# Reading the interface of a minibinder for a ribosomal subunit interface protein

A phenylalanine sits on a helix of the target, a ribosomal subunit interface protein from Burkholderiaceae, surrounded by arginines and glutamates. A 92-residue minibinder meets this surface mainly with its helices 3 and 4. All structures and outcomes here come from a structural model, so they are plausible predictions that no experiment has checked.

Target sequence: MTLPLDISFRDFPYSKATEDAVIKQASSLARFQAEIVRCRVKLIQLPRQQTPIQSVRVHIDVMTRHDRHLSGHATGEDARAALCEAFREVEFALRREMVRGQSKATIGAKGGM

Starting binder sequence: SDKEIEALAEGVLEKMGVDLPKEDKELIRDGMVEIFSKNPELFELGQDAINYPKDAKEAIEFILEEGAKLSSDPKARKAFAKALKKFEALNN

Folding the sequences together gives this model.
Amino acid sequence: MTLPLDISFRDFPYSKATEDAVIKQASSLARFQAEIVRCRVKLIQLPRQQTPIQSVRVHIDVMTRHDRHLSGHATGEDARAALCEAFREVEFALRREMVRGQSKATIGAKGGM
Amino acid sequence: SDKEIEALAEGVLEKMGVDLPKEDKELIRDGMVEIFSKNPELFELGQDAINYPKDAKEAIEFILEEGAKLSSDPKARKAFAKALKKFEALNN
Repeated sequence: MTLPLDISFRDFPYSKATEDAVIKQASSLARFQAEIVRCRVKLIQLPRQQTPIQSVRVHIDVMTRHDRHLSGHATGEDARAALCEAFREVEFALRREMVRGQSKATIGAKGGM
Repeated sequence: SDKEIEALAEGVLEKMGVDLPKEDKELIRDGMVEIFSKNPELFELGQDAINYPKDAKEAIEFILEEGAKLSSDPKARKAFAKALKKFEALNN
């Protein structure tokens, strides 16, 4: 898989295990690889005092070949769960973008909706 | 598979939870079968509506909007548009 993935740790300690978890979750986007120009994943450790039930924020930004900016985000105490949820949001957005492209072709064929 | 597509369409209609005349429900059901058959990613969005409750509202709205554009039957397109309005009112 050659997904153009950039992983950033903001106030969150780097670990190979966390990096590998990001790469593993990013595999859910593999079938959209031809559409993705850039995928950026940011992990942010939140202070417990500010968010006692939320300790990690994950933000994902995807730019597509058609200059669409898609994002996903999640916050939680479990980095793996937050990663899973954030990537699922991006995948959901990508599916809608793929349908919109197909819809435009179909509407043109029907001649005038 | 045709049976899988039909089951998904019925499941999305049930999940939608909008009170519609039987005729409108049948038009929407048949319209969803058509557009899911033609659009693999739209079929997967139907599965999202069933499998992920937090995404269900957005997925259903998107399916209804696309049905109002893509269904080949003008009556179905009108039924999708009517259902979308009712669904948004129910969930907003």

Each step makes one or more mutations in the template, the best design so far, and is compared with it. The template changes only where stated. Target residues are always identified as such, as in target F92, the phenylalanine above; all others belong to the binder.

## Helix 4 and the surface beyond the site

Problem: What does E66Q, in helix 4, do to the design?

Solution: It is expected to enhance affinity. Glutamine rests against target V99 and hydrogen-bonds to target S103 just as glutamate does, so the contacts do not explain the gain. A neutral amide may be easier to hold beside a nonpolar valine than an unpaired charge. E66Q enters the template.

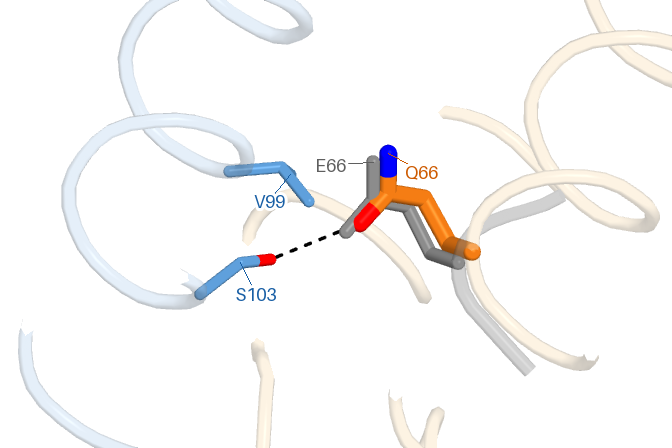
E66Q beside target V99 and S103, with the old side chain in gray, the new one in orange and target residues in blue. Here and below, any dashes link polar atoms that lie close in one sampled model; the text goes by what most predictions agree on, which may be fewer bonds.

Problem: How does K54L, near the start of helix 4, compare with the template?

Solution: It ranks far worse. K54 forms salt bridges with target E85 and E89, though it lies close to the like charge of target R88. With leucine, the binder cannot be placed reliably. Pairing with the glutamates probably matters more than any repulsion from the arginine.

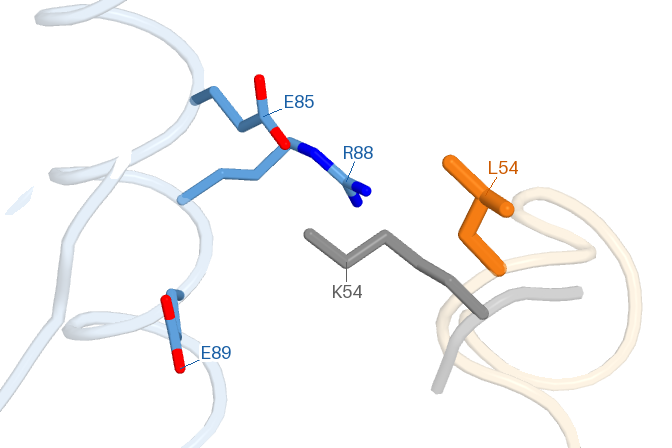
K54L with target E85, R88 and E89.

Problem: E6K reverses a charge in helix 1. What follows?

Solution: Predicted affinity is about the same. Neither glutamate nor lysine keeps up any contact with the target, which suggests that the charge here is too remote to matter.

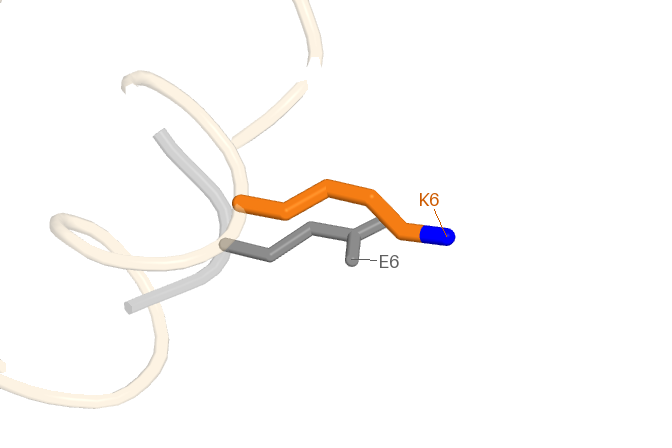
E6K, with no target residue near enough to be drawn.

## Around target F92 and V99

Problem: E44F/L45W places aromatic rings side by side in helix 3. How does the variant fare?

Solution: It is predicted to bind far worse. In the template, E44 forms salt bridges with target R31 and R95, while L45 nestles among target F92, R95 and R96. The variant has no dependable position on the target. Lost charge pairing and crowding are both plausible causes, and this step cannot separate them.

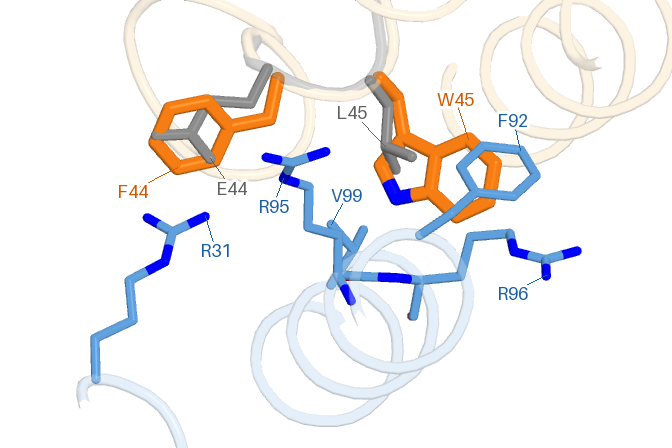
E44F/L45W laid onto the template's pose, with target R31, F92, R95, R96 and V99.

Problem: Where does D55V, in helix 4, rank?

Solution: It ranks far higher. D55 touches target F92 and forms a salt bridge with target R88; valine gives up the bridge and stays against the ring. Nearby, the backbone of N51 gains a hydrogen bond to target R88, and Y52 now leans on target E89 and hydrogen-bonds to its backbone. A compact nonpolar side chain seems to suit the phenylalanine better than a carboxylate, and may let the adjoining loop settle. D55V is carried forward.

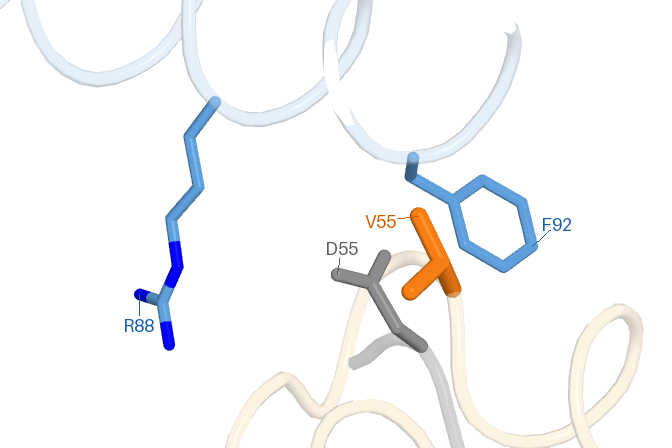
D55V with target R88 and F92.

Problem: What is the effect of L42M/F62W, which alters helices 3 and 4 together?

Solution: Predicted affinity is much lower. L42 and F62 both lie against target V99, and F62 also meets target R96 and R100. The variant yields no trustworthy arrangement of the complex. The larger indole may not fit, or methionine may substitute poorly for branched leucine, but neither can be blamed alone.

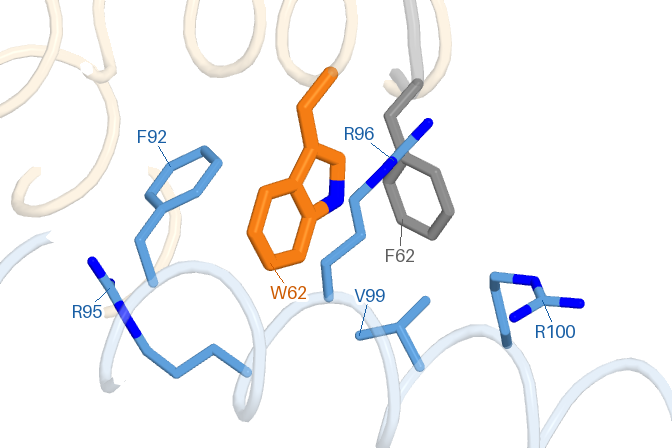
F62W with target F92, R95, R96, V99 and R100.

Problem: F62T puts a small polar residue in helix 4. How does it compare?

Solution: It ranks about level with the template. Threonine no longer reaches target V99 or R100, but stays against target R96 and adds a hydrogen bond to it. Meanwhile E41 gains a salt bridge with target R95 and close contact with target R95 and M98. These additions may offset the missing ring.

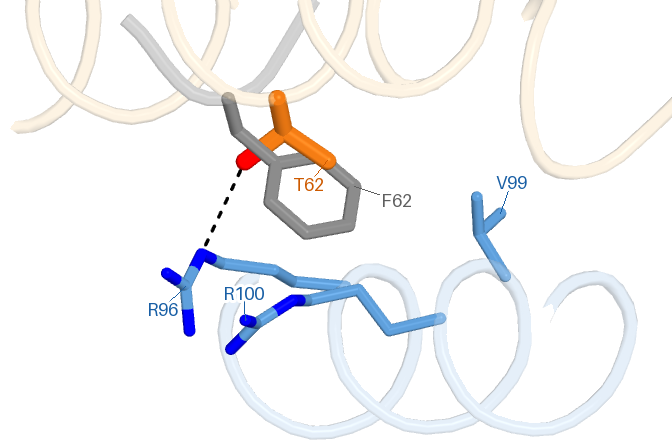
F62T with target R96, V99 and R100.

Problem: What happens with D48M, in helix 3?

Solution: Little change in affinity is expected. D48 touches target F92 and pairs with the charge of target R95, whereas methionine stretches across target R88, E91 and F92. E41 gains a salt bridge to target R95 and V55 reaches target E89, but E44 loses its bridges to target R31 and R95, and N51 its hydrogen bond to target R88. Gains and losses appear to cancel.

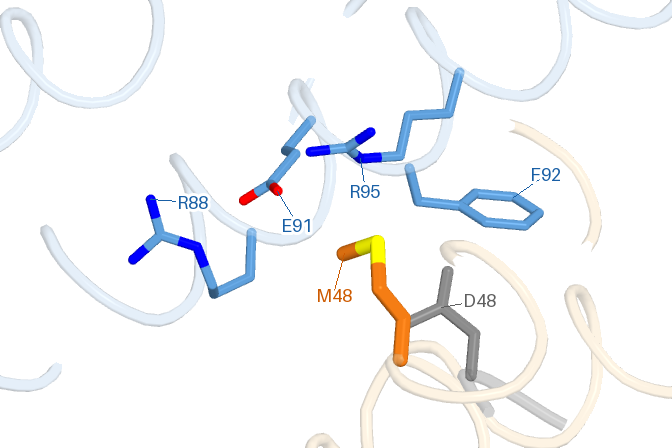
D48M with target R88, E91, F92 and R95.

Problem: L42D/L45M replaces two leucines in helix 3. Where does it rank?

Solution: It ranks far lower. L42 covers target V99 and L45 lies against target F92, R95 and R96, while the variant cannot be positioned with any certainty. Burying a carboxylate against valine is a likely cost, since the charge would lose water without gaining a partner, though L45M could contribute too.

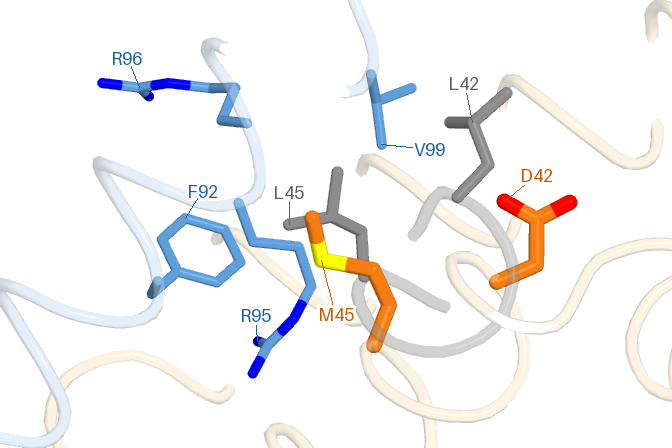
L42D/L45M with target F92, R95, R96 and V99.

Problem: F62Y adds a hydroxyl to a ring in helix 4. What does that do?

Solution: It is expected to reduce affinity greatly. F62 fits against target R96, V99 and R100, but the tyrosine variant has no reliable placement from which to read contacts. Since threonine is tolerated here, polarity alone is an unlikely cause. The space may have no room for anything longer than phenylalanine, which would also fit the result for L42M/F62W.

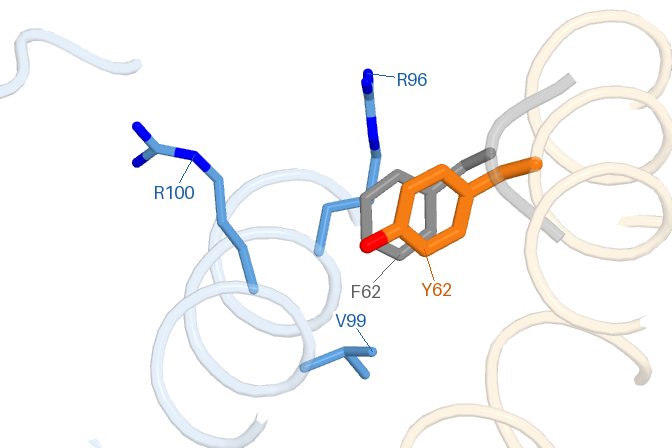
F62Y with target R96, V99 and R100.

## The edges near target F32 and S103

Problem: How does E41W/L70A, with one mutation in helix 3 and one in helix 4, fare?

Solution: It is predicted to bind better. E41 offers a salt bridge to target R31, whereas tryptophan spreads over target R31, F32, R95 and M98. Alanine loses the contact of L70 with target S103, and K54 no longer presses against target E89. The broader nonpolar contact at position 41 could explain the gain, although this step alone cannot assign credit. Both mutations join the template.

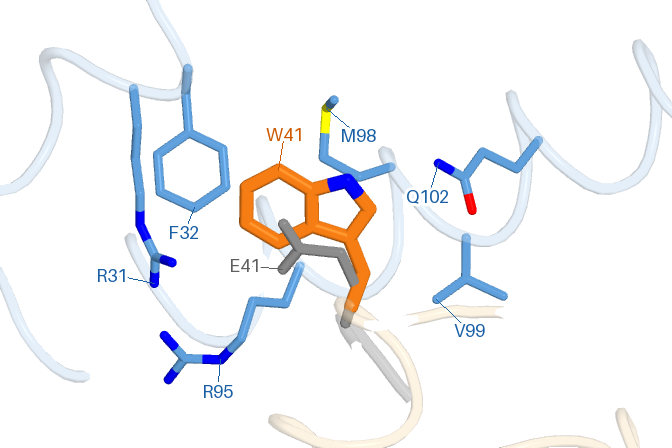
E41W with target R31, F32, R95, M98, V99 and Q102.

Problem: What comes of W41L, in helix 3?

Solution: The ranking is essentially unchanged. Leucine keeps contact with target F32, R95 and M98, and exchanges target R31 for target V99. K54 regains close contact with target E89 but loses its salt bridge to target E85, and Q66 loses its hydrogen bond to target S103. This patch seems to accept an aliphatic side chain as readily as an aromatic one. The template keeps W41.

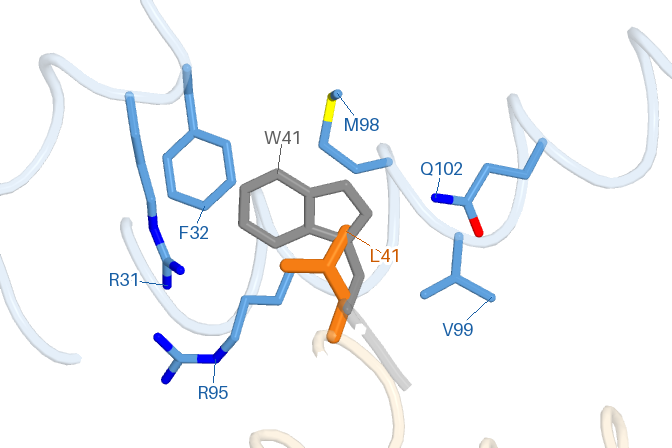
W41L with target R31, F32, R95, M98, V99 and Q102.

Problem: A70L returns leucine to helix 4. How does it compare?

Solution: It is predicted to bind about as well. Leucine again touches target S103, where alanine has no lasting contact, yet this brings no clear benefit. With position 70 making so little difference, the gain from E41W/L70A most likely belongs to E41W. A70 stays.

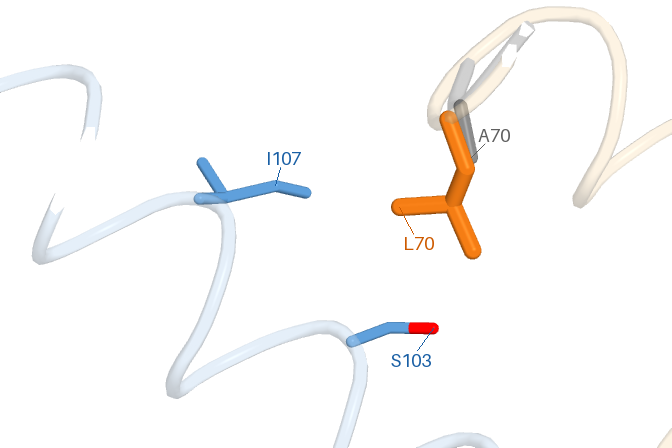
A70L with target S103 and I107.

## The loops and the ring of residues around target F92

Problem: Y52R changes the loop between helices 3 and 4. What is the result?

Solution: Predicted affinity is lower. Y52 lies along target E85, R88 and E89 and hydrogen-bonds to the first of these. Arginine retains contact with target R88 but brings a positive charge close to it and to target R95. The hydrogen bonds from N51 to target R88 and from Q66 to target S103 also disappear. Repulsion and the loss of the ring's contacts probably share the blame.

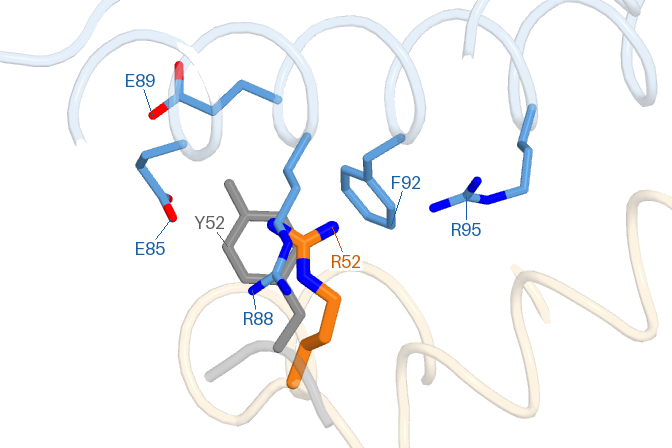
Y52R with target E85, R88, E89, F92 and R95.

Problem: N39Q/A59G lengthens a loop side chain and removes a methyl group from helix 4. Where does it rank?

Solution: It ranks about the same. N39 hydrogen-bonds to target Q102, whereas glutamine only grazes target V99 and Q102. A59 sits against target F92, which glycine hardly reaches. N51 and Y52 lose their hydrogen bonds to target R88 and E85, respectively, while K54 gains close contact with target E89. The contacts do not explain why these losses cost so little.

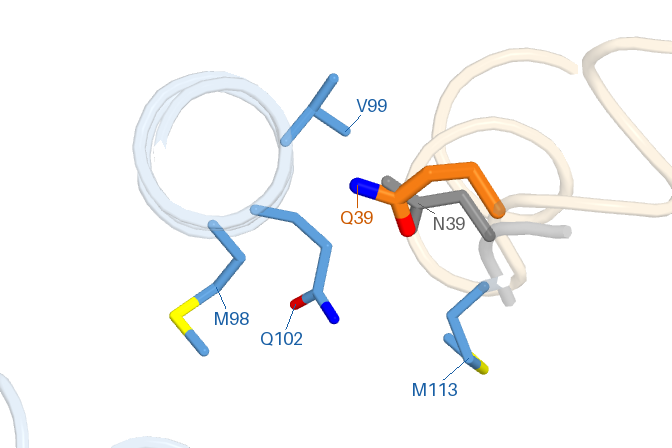
N39Q with target M98, V99, Q102 and M113.

Problem: What does E58D, in helix 4, do?

Solution: Predicted affinity holds roughly steady. Aspartate is shorter by a methylene group, but it keeps the negative charge and touches target F92 as glutamate does. The exact length of this acid appears unimportant.

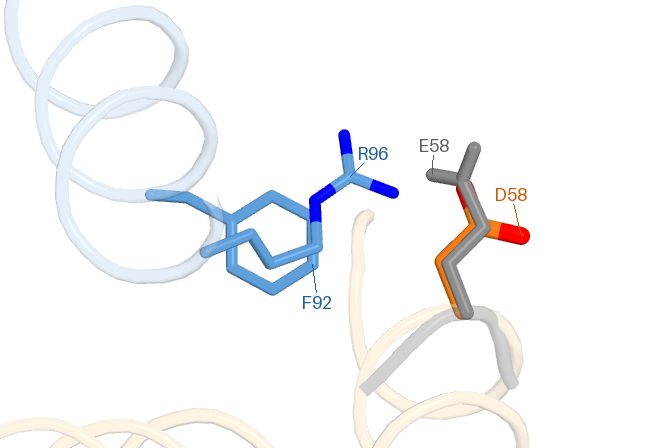
E58D with target F92 and R96.

Problem: How does E58F, at the same position, fare?

Solution: It ranks far worse. E58 borders target F92, but no credible bound arrangement emerges with phenylalanine in its place. Given that aspartate is tolerated, the position may need a modest size, a negative charge near the target's arginines, or both. An aromatic neighbour on the target is no guarantee that a second ring will suit.

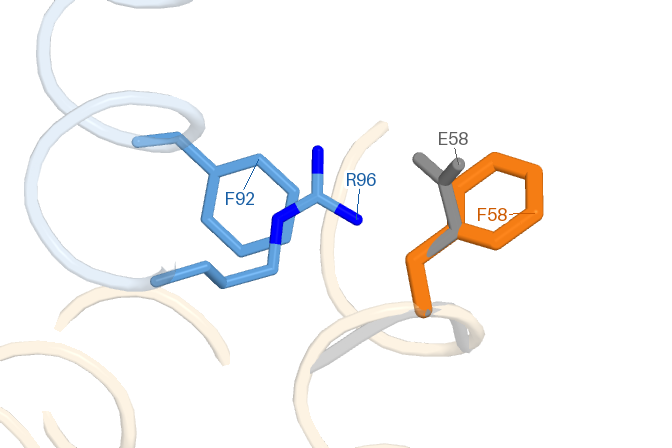
E58F laid onto the template's pose, with target F92 and R96.

Problem: V55W exchanges one nonpolar residue for another in helix 4. What follows?

Solution: The mutation is expected to reduce affinity. Valine touches only target F92, while tryptophan also reaches target R88 and E89. However, N51 loses its backbone hydrogen bond to target R88, and Y52 parts from target E85 altogether. The indole probably crowds the loop, costing more than its wider contact returns.

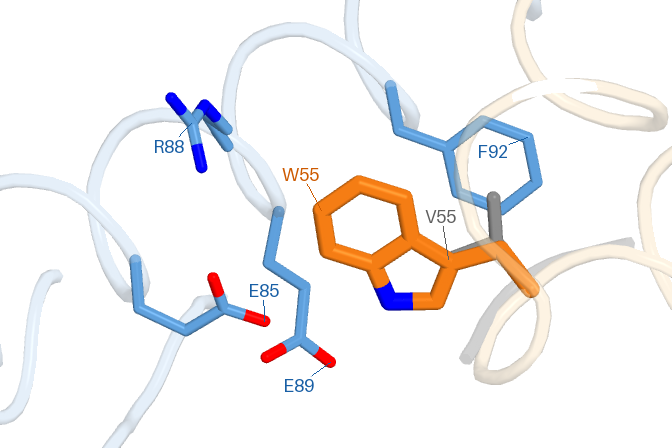
V55W with target E85, R88, E89 and F92.

Problem: What is the effect of N39S, in the loop before helix 3?

Solution: The variant is predicted to bind much like the template. Serine hydrogen-bonds to target Q102 as asparagine does, so either small polar side chain seems adequate.

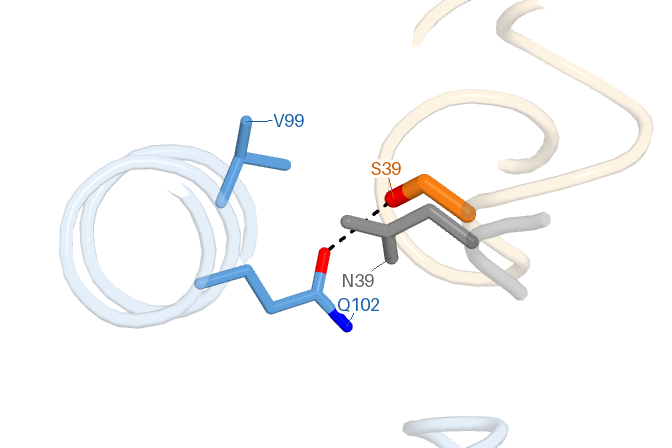
N39S with target V99 and Q102.

## The whole interface

The best design overall carries E41W/D55V/Q66 in place of the starting residues, together with A70; in full, its mutations are E41W/D55V/E66Q/L70A. It ranks far better than the start, and its interface is predicted with confidence.

Final binder sequence: SDKEIEALAEGVLEKMGVDLPKEDKELIRDGMVEIFSKNPWLFELGQDAINYPKVAKEAIEFILEQGAKASSDPKARKAFAKALKKFEALNN

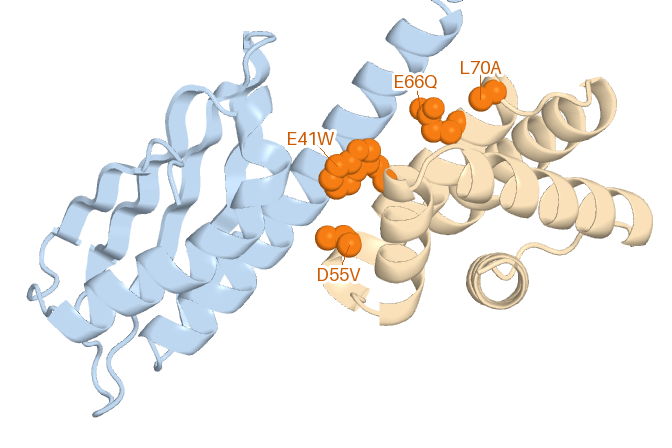
The final complex, with the target in pale blue, the binder in pale orange and the side chains that differ from the start as orange spheres.

The predictions favor closely fitted nonpolar side chains along the target helix that bears F92 and V99. At binder position 55, compact valine ranks above both aspartate and tryptophan. Position 41 has more room, taking tryptophan or leucine against target F32 and M98. Position 62 accepts phenylalanine or threonine, and position 66 favors neutral glutamine over glutamate. L42 and L45 lie at the heart of the contact and seem best kept, although each is mutated only alongside another residue.

Around this core, the predictions favor partners for the target's charges: lysine at 54 and tyrosine at 52 beside target E85 and E89, an acid of either length at 58, and possibly glutamate at 44 for target R31 and R95. Binder positions 6, 39, 48, 59 and 70 tolerate the substitutions tried. The changes to avoid are leucine at 54, a positive charge at 52 among the target's arginines, added bulk at 55, 58 or 62, and probably a charge at 42 against target V99.